Side-chain swaps in a nanobody against the acetylase RimI

The target is ribosomal protein S18 acetylase RimI, from the Terrabacteria group: MHIRRLNPEDAMSFRELRLRALKDHPDAFGTSYEEAANLSIEKTAEKLKPSPDAFVLGAFDEAGKLVGMVGFHREKGMKKRHKGVIWGMYCLPECRGKGVGKALLAEAVKRARKMKGLELITLRVVASNDPAKNLYLSVGFRTWGKEPRSLKIGSRYMDQELMVLDFG

The starting binder is a nanobody: QVQLQESGGGLVQAGGSLRLSCVASGRSLSDNTMVWFRQAPGKERKFVAAIKGGATIYAESVKGRFTISRDNAKNTVHLQMNSLKPEDTAVYYCHSYNYLRSESYWGKGTQVTVSS

Modelled complex:
Amino acid sequence: MHIRRLNPEDAMSFRELRLRALKDHPDAFGTSYEEAANLSIEKTAEKLKPSPDAFVLGAFDEAGKLVGMVGFHREKGMKKRHKGVIWGMYCLPECRGKGVGKALLAEAVKRARKMKGLELITLRVVASNDPAKNLYLSVGFRTWGKEPRSLKIGSRYMDQELMVLDFG
Amino acid sequence: QVQLQESGGGLVQAGGSLRLSCVASGRSLSDNTMVWFRQAPGKERKFVAAIKGGATIYAESVKGRFTISRDNAKNTVHLQMNSLKPEDTAVYYCHSYNYLRSESYWGKGTQVTVSS
Repeated sequence: MHIRRLNPEDAMSFRELRLRALKDHPDAFGTSYEEAANLSIEKTAEKLKPSPDAFVLGAFDEAGKLVGMVGFHREKGMKKRHKGVIWGMYCLPECRGKGVGKALLAEAVKRARKMKGLELITLRVVASNDPAKNLYLSVGFRTWGKEPRSLKIGSRYMDQELMVLDFG
Repeated sequence: QVQLQESGGGLVQAGGSLRLSCVASGRSLSDNTMVWFRQAPGKERKFVAAIKGGATIYAESVKGRFTISRDNAKNTVHLQMNSLKPEDTAVYYCHSYNYLRSESYWGKGTQVTVSS
């Protein structure tokens, strides 16, 4: 298993992995499957271009297949640039239980700690998702709040816990 | 059982051309993404080109020189390699995937050697 930053040449596999994540866990992500399916390969590739404020990490198996991902972006605006956001955490079912998710998250945090002026990372997780919450706790995130009715999916609502990792 | 078989590799002088083919058997892969990877001795397997539907993506090192194409009727993907360089020397692997159907297939590879 090998972890690296995704580049524009990863756009097809990234798009398909993200679509699979949205199919498997429609409750867990803010973007709908339909919204993601309408994003072109070209626009996906543009989003993966190098940026000082954002990256997507991929986990690759020994044969070179993309099997997991996690996104990061710095908050925009002069009053918010001290904060970053983790998003889009997903690993293929066949790779679960092998530490892929923890390795992706640890690498994202490691890279974020090196970013000048960044002081904390936040994320949102569906309140009922204990496996994801336990993963984030294991890397040092802590819950600081709960957003009621954070996602609306049809006639259902999902609350999300707000978690933070403070660099100190 | 899906199987992928690459062909068309060989020895060629720098500046020359080769055309690789990857034939799938077992069932149609028209809905899958088809990818070429390559692996030089002692190095990691690296992306070369991919095709899904009408969309294509190329590694920067091969843009303008390599063309990926697909013939769904023959269940075949091709890689036309022009203006070959010694650094293109590698085993070339065909890969097919569909994440929604949990499908991932690899061929056994075909050797390409570009002499200076």

The site spans target helices carrying E9, M12, S13, E16, L17, R20, K23 and I41, and loops carrying A63, K65, L66 and L92. The binder's CDR1 and CDR2 loops gather around target M12, while CDR3 reaches from the helical surface to the target's loops. Both chains are numbered sequentially, without an antibody numbering scheme. All structures and outcomes here are computed predictions, with no affinity measurements behind them.

Each variant makes swaps in the working design, the best binder so far, which at first is the starting sequence.

What does A55I do in CDR2, where alanine only grazes target M12? Predicted binding is about the same, and the swap is not kept. Isoleucine rests against target M12 and I41, a reasonable hydrophobic match that seems to add little.

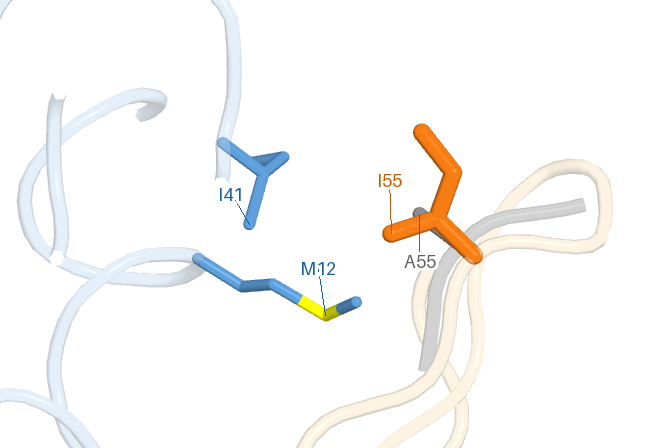
A55I beside target M12 and I41, with the old side chain gray, the new one orange and target residues blue. The close-ups each come from a single predicted structure, whose polar contacts are dashed; a bond that most other predictions lack is treated as absent in the text.

How does I57V/Y99L fare? In CDR2, I57 touches target E9, M12 and I41. In CDR3, Y99 lies against target E16, L17, K65, L66 and L92, hydrogen-bonds to the L66 backbone, and bonds through its own backbone to E16 and R20. The variant underperforms badly in silico, with no reliable bound arrangement. Smaller side chains may leave both patches underfilled, though neither swap is isolated.

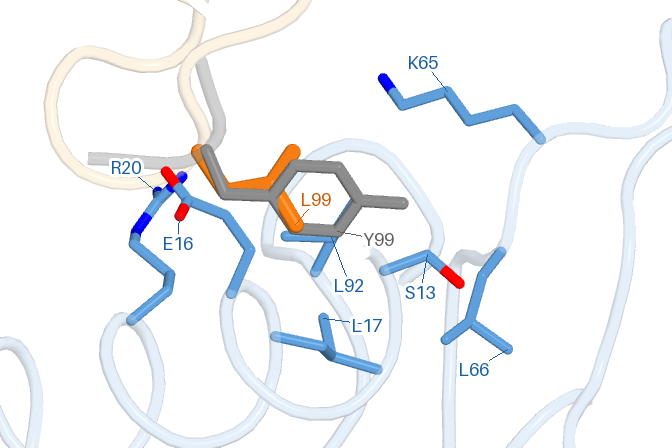
Y99L among target E16, L17, R20, K65, L66 and L92.

What about K52R/I57F, which changes both the CDR2 lysine that touches target M12 and salt-bridges E16, and the isoleucine over M12 and I41? Predicted binding is far weaker, and the binder cannot be placed with confidence. Charge and hydrophobicity are preserved, so extra bulk around M12 is a plausible cause.

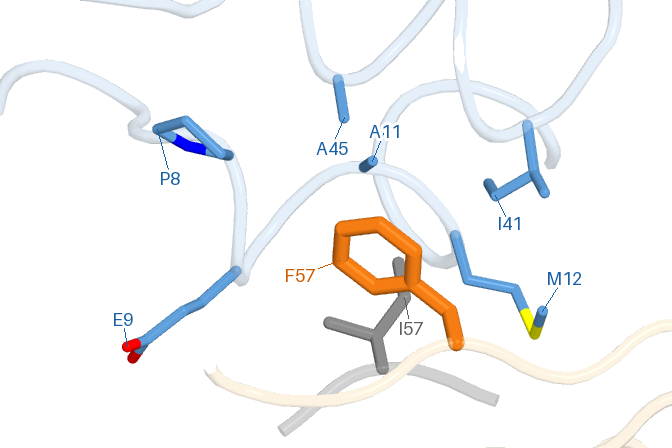
I57F near target E9, A11, M12 and I41.

What follows from I57L/Y97N, which alters that same isoleucine and a CDR3 tyrosine that touches target S13 and E16 and hydrogen-bonds to the S13 backbone? The pair is predicted to be harmless but is not adopted. Leucine meets target E9, A11 and M12, while asparagine finds no lasting partner. Binder T33 and Y99 lose hydrogen bonds to E16, and K52 leaves M12. The contacts do not explain why these losses cost so little.

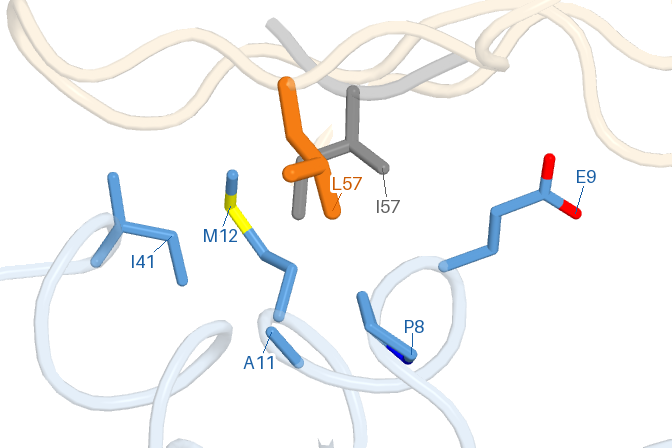
I57L with target E9, A11, M12 and I41.

How does T33Y affect CDR1, where threonine touches target M12 and hydrogen-bonds to E16? It is predicted to impair binding severely, and no dependable complex emerges. Tyrosine keeps a hydroxyl but holds it much farther out, so it probably misses E16 and crowds a space suited to a short side chain.

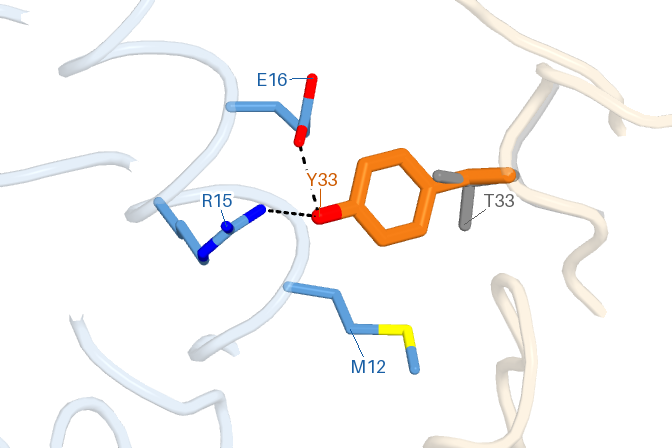
T33Y next to target M12, R15 and E16.

What happens with A50S/S102E, given that A50 in CDR2 skims target M12 and S102 in CDR3 hydrogen-bonds to target R20? Predicted binding is much weaker. The new serine still only skims M12, glutamate forms a salt bridge with R20, and binder T33 loses its bond to target E16. That loss may outweigh the new charge pair, but either swap could be responsible.

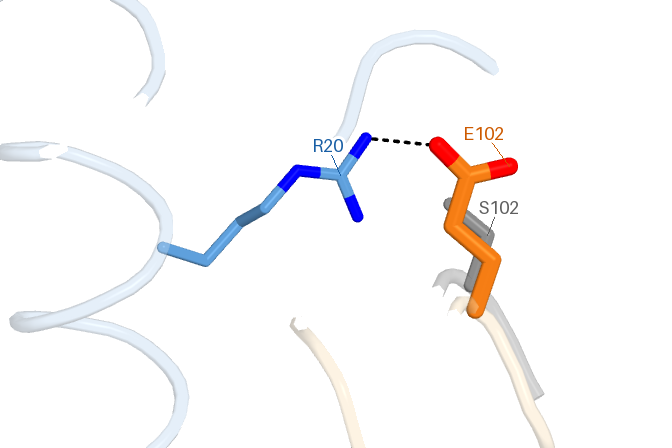
S102E beside target R20.

And Y97F/S102D, which changes the tyrosine bonded to the target's S13 backbone and the serine bonded to R20? This variant outperforms the start in silico and becomes the working design. Phenylalanine gives up the hydrogen bond but touches target M12 as well as S13 and E16. Aspartate salt-bridges R20, despite lying near the like-charged target E94. Binder L100 gains target L19, while Y99 loses L92. Both hydrophobic packing and charge pairing may contribute.

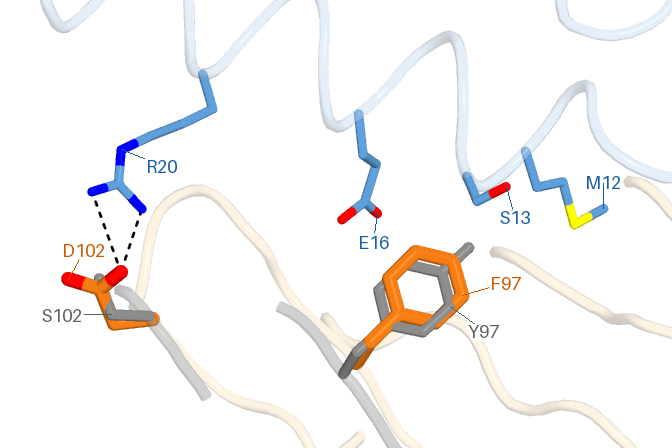
Y97F/S102D with target M12, S13, E16 and R20.

What does Y99Q do to the position lying against target E16, L17, R20 and K65 and bonded to the L66 backbone? It is predicted to be very harmful, leaving no trustworthy placement. Glutamine can form hydrogen bonds, but probably lacks the reach and broad, flat surface that tyrosine supplies.

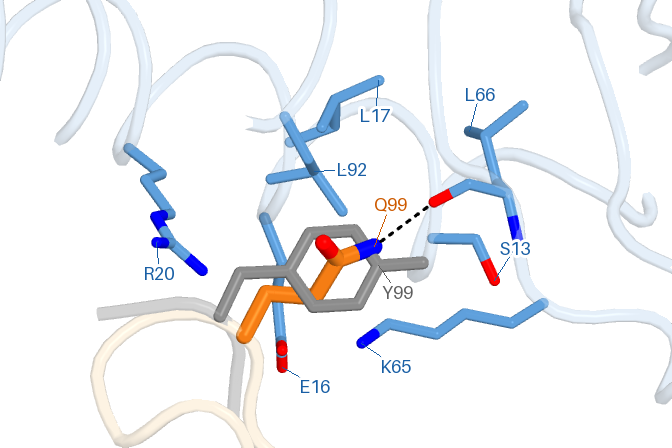
Y99Q amid target E16, L17, R20, K65 and L66.

How does K52I/L100F turn out? Binder K52 salt-bridges target E16, while L100 in CDR3 touches target L19, R20, K23 and Y33 and bonds to K23 through its backbone. Predicted binding weakens sharply, and the model settles on no convincing complex. Removing the positive partner of E16 is a likely cause, although this pair cannot separate the swaps.

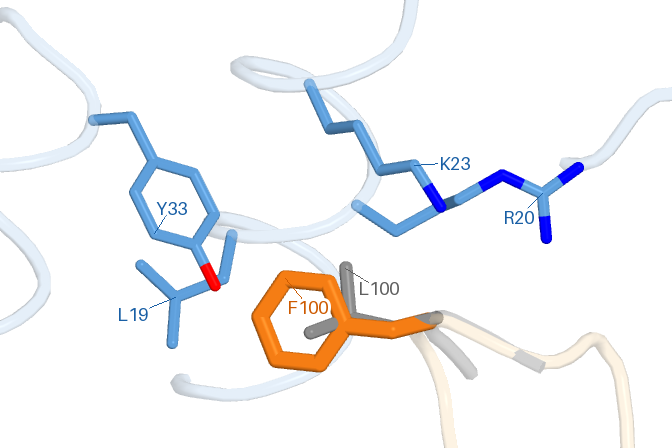
L100F laid onto the earlier design's pose, near target L19, R20, K23 and Y33.

What if Y99V puts a short, branched residue in place of the ring spanning target L17 and K65? The variant falls far behind in silico. Valine keeps the backbone bonds to target E16 and R20 and still touches L17, but reaches neither K65 nor L66. Binder D102 switches its salt bridge from R20 to K65, while S104 loses K65 and L100 loses target Y33. Holding the helix alone appears insufficient.

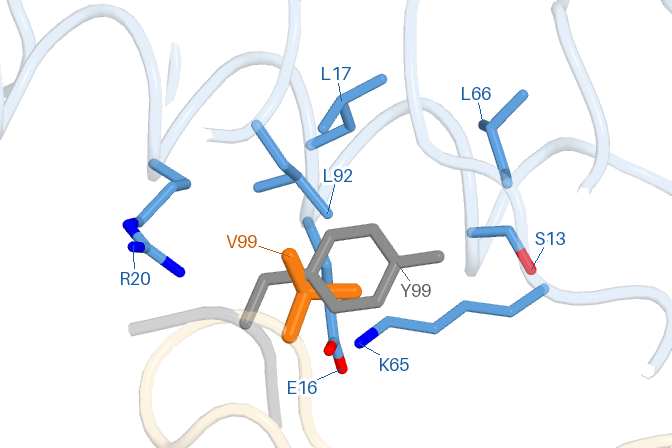
Y99V with target E16, L17, R20, K65 and L66.

What comes of N98K/Y99N, which replaces that tyrosine along with a CDR3 neighbor in faint contact with target E16? It is predicted to impair binding greatly, and the bound arrangement is uncertain. Loss of the ring could suffice, judging by the single swaps at 99, so the lysine's effect is unknown.

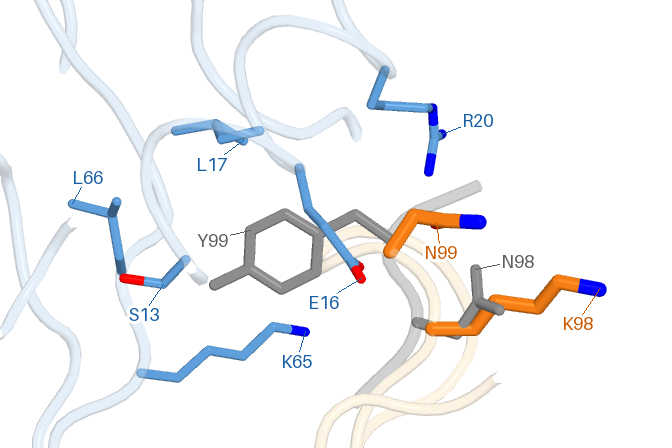
N98K/Y99N laid onto the earlier design's pose, by target E16, L17, R20, K65 and L66.

Does S104Q change anything where the CDR3 serine rests on target K65? The swap is predicted to improve binding and joins the working design. Glutamine also rests on K65, and binder Y99 gains packing against target L66 and L92, though L100 loses L19 and framework W106 loses A63. The longer side chain may help seat CDR3 against the target's loops.

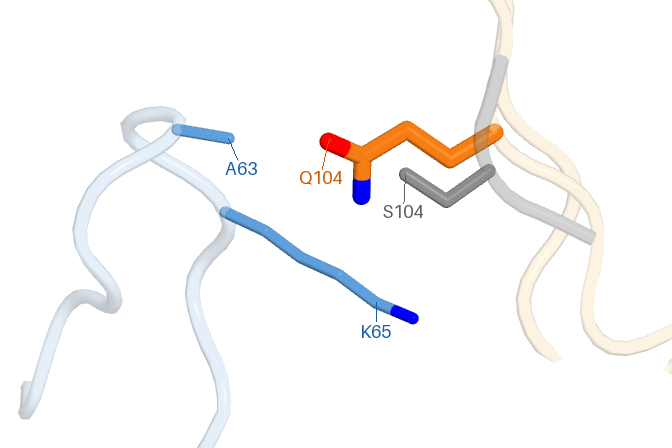
S104Q near target A63 and K65.

Where does I51Q/L100Y lead, when I51 in CDR2 hardly meets target M12 and L100 touches target R20, K23 and Y33? Predicted binding is far weaker. Glutamine stays marginal, while tyrosine touches K23 and hydrogen-bonds to target Y33 but leaves R20. Binder E60 gains a backbone bond to target E9, yet T33 and Y99 lose bonds to E16, and F97 loses M12. Either swap may have shifted the binder away from its central contacts.

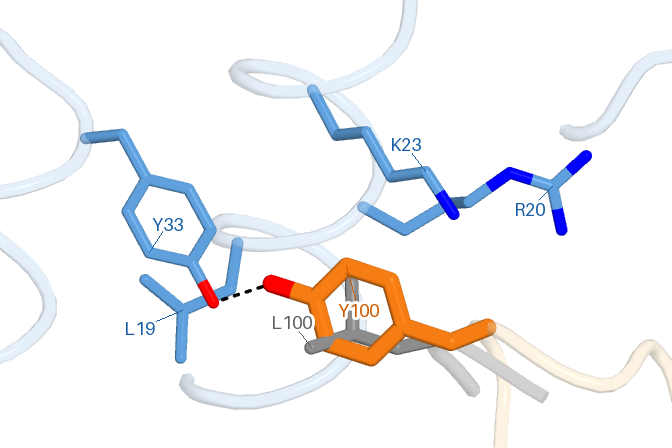
L100Y alongside target L19, R20, K23 and Y33.

What is the effect of E103D/Q104F in CDR3, where E103 has no stable target contact and Q104 lies on target K65? The pair is predicted to be helpful and is carried forward. Aspartate remains unengaged, while phenylalanine covers target A63 and K65. Binder W106 bonds to the A63 backbone, Y99 gains target S13, and D102 is no longer close to target E94, although L100 loses Y33. The ring plausibly suits alanine and the hydrocarbon stem of lysine, but an indirect role for E103D remains possible.

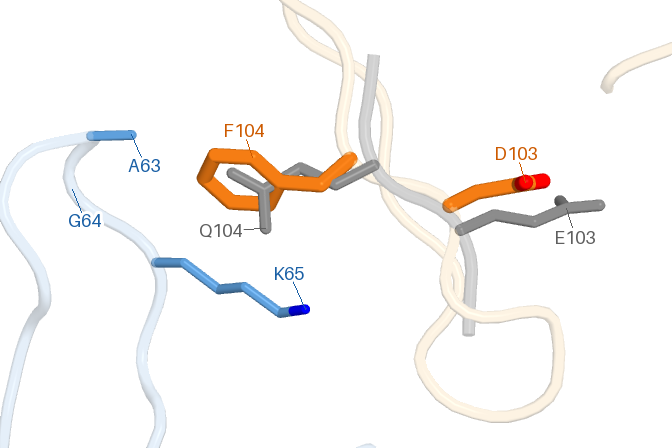
E103D/Q104F by target A63, G64 and K65.

How does L100M compare, now that the leucine touches only target R20? Predicted binding is essentially unchanged, so leucine stays. Methionine reaches target L19, R20, K23 and Y33, which suggests that wider coverage of this patch brings little by itself.

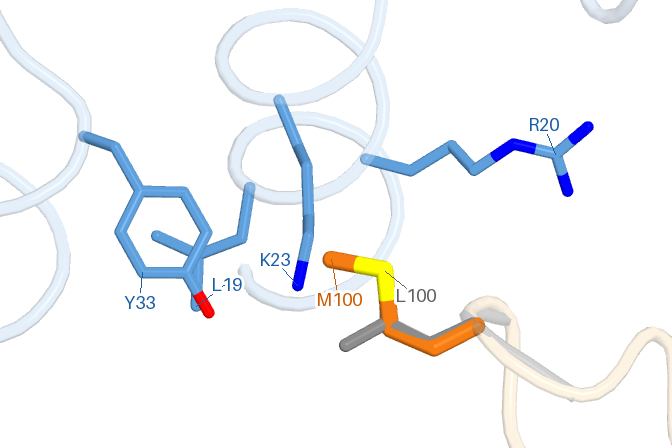
L100M with target L19, R20, K23 and Y33.

What of A59Q/L100F, replacing a CDR2 alanine that brushes target E9 and the leucine on target R20? It performs about equally in silico and is not kept. Glutamine still only brushes E9, phenylalanine spreads over target L19, R20, K23 and Y33, and binder Y99 loses K65. This tolerance points toward K52I as the trouble in K52I/L100F, though the surrounding design differs.

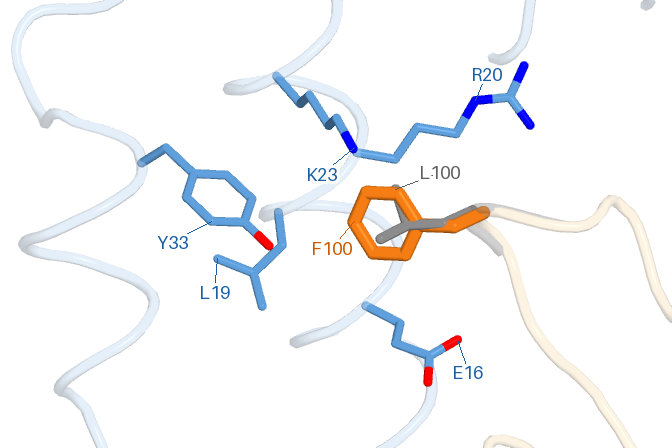
L100F near target E16, L19, R20, K23 and Y33.

The best design overall carries Y97F/S102D/E103D/S104F. It far outperforms the start in silico, and its interface is modelled with confidence: QVQLQESGGGLVQAGGSLRLSCVASGRSLSDNTMVWFRQAPGKERKFVAAIKGGATIYAESVKGRFTISRDNAKNTVHLQMNSLKPEDTAVYYCHSFNYLRDDFYWGKGTQVTVSS

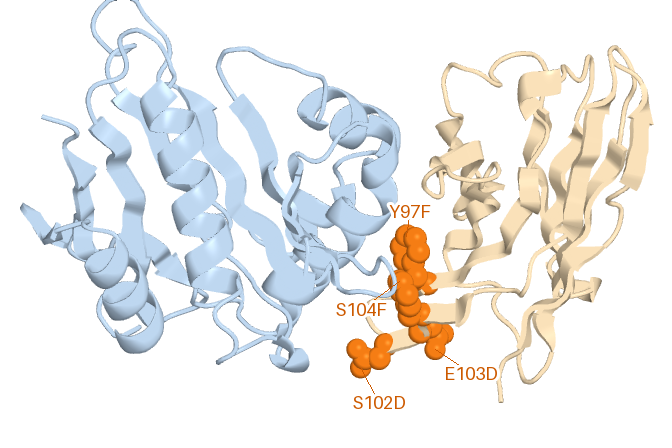
The final complex, with the target pale blue, the binder pale orange and side chains that differ from the start as orange spheres.

What, then, does this target want from a binder? The predictions favor tyrosine at 99, linking the target helix at E16, L17 and R20 to the loop at K65 and L66. They also favor a short hydrogen-bonding threonine at 33 and a lysine at 52, both facing target E16. Around target M12 they favor an aliphatic residue at 57 and phenylalanine at 97, whose benefit appears only in a pair with the aspartate at 102 that meets target R20. At 104, glutamine does better than serine against target K65, and phenylalanine together with D103 does better still.

Position 100 can accept several hydrophobic side chains without clear gain, and enlarging 55 adds little. The predictions argue against smaller residues at 99, a bulky ring at 33, enlarging 52 and 57 together, and removing the charge at 52, though that swap is never seen alone. New polar contacts are no guarantee of stronger predicted binding, especially when bonds to target E16 are lost alongside them.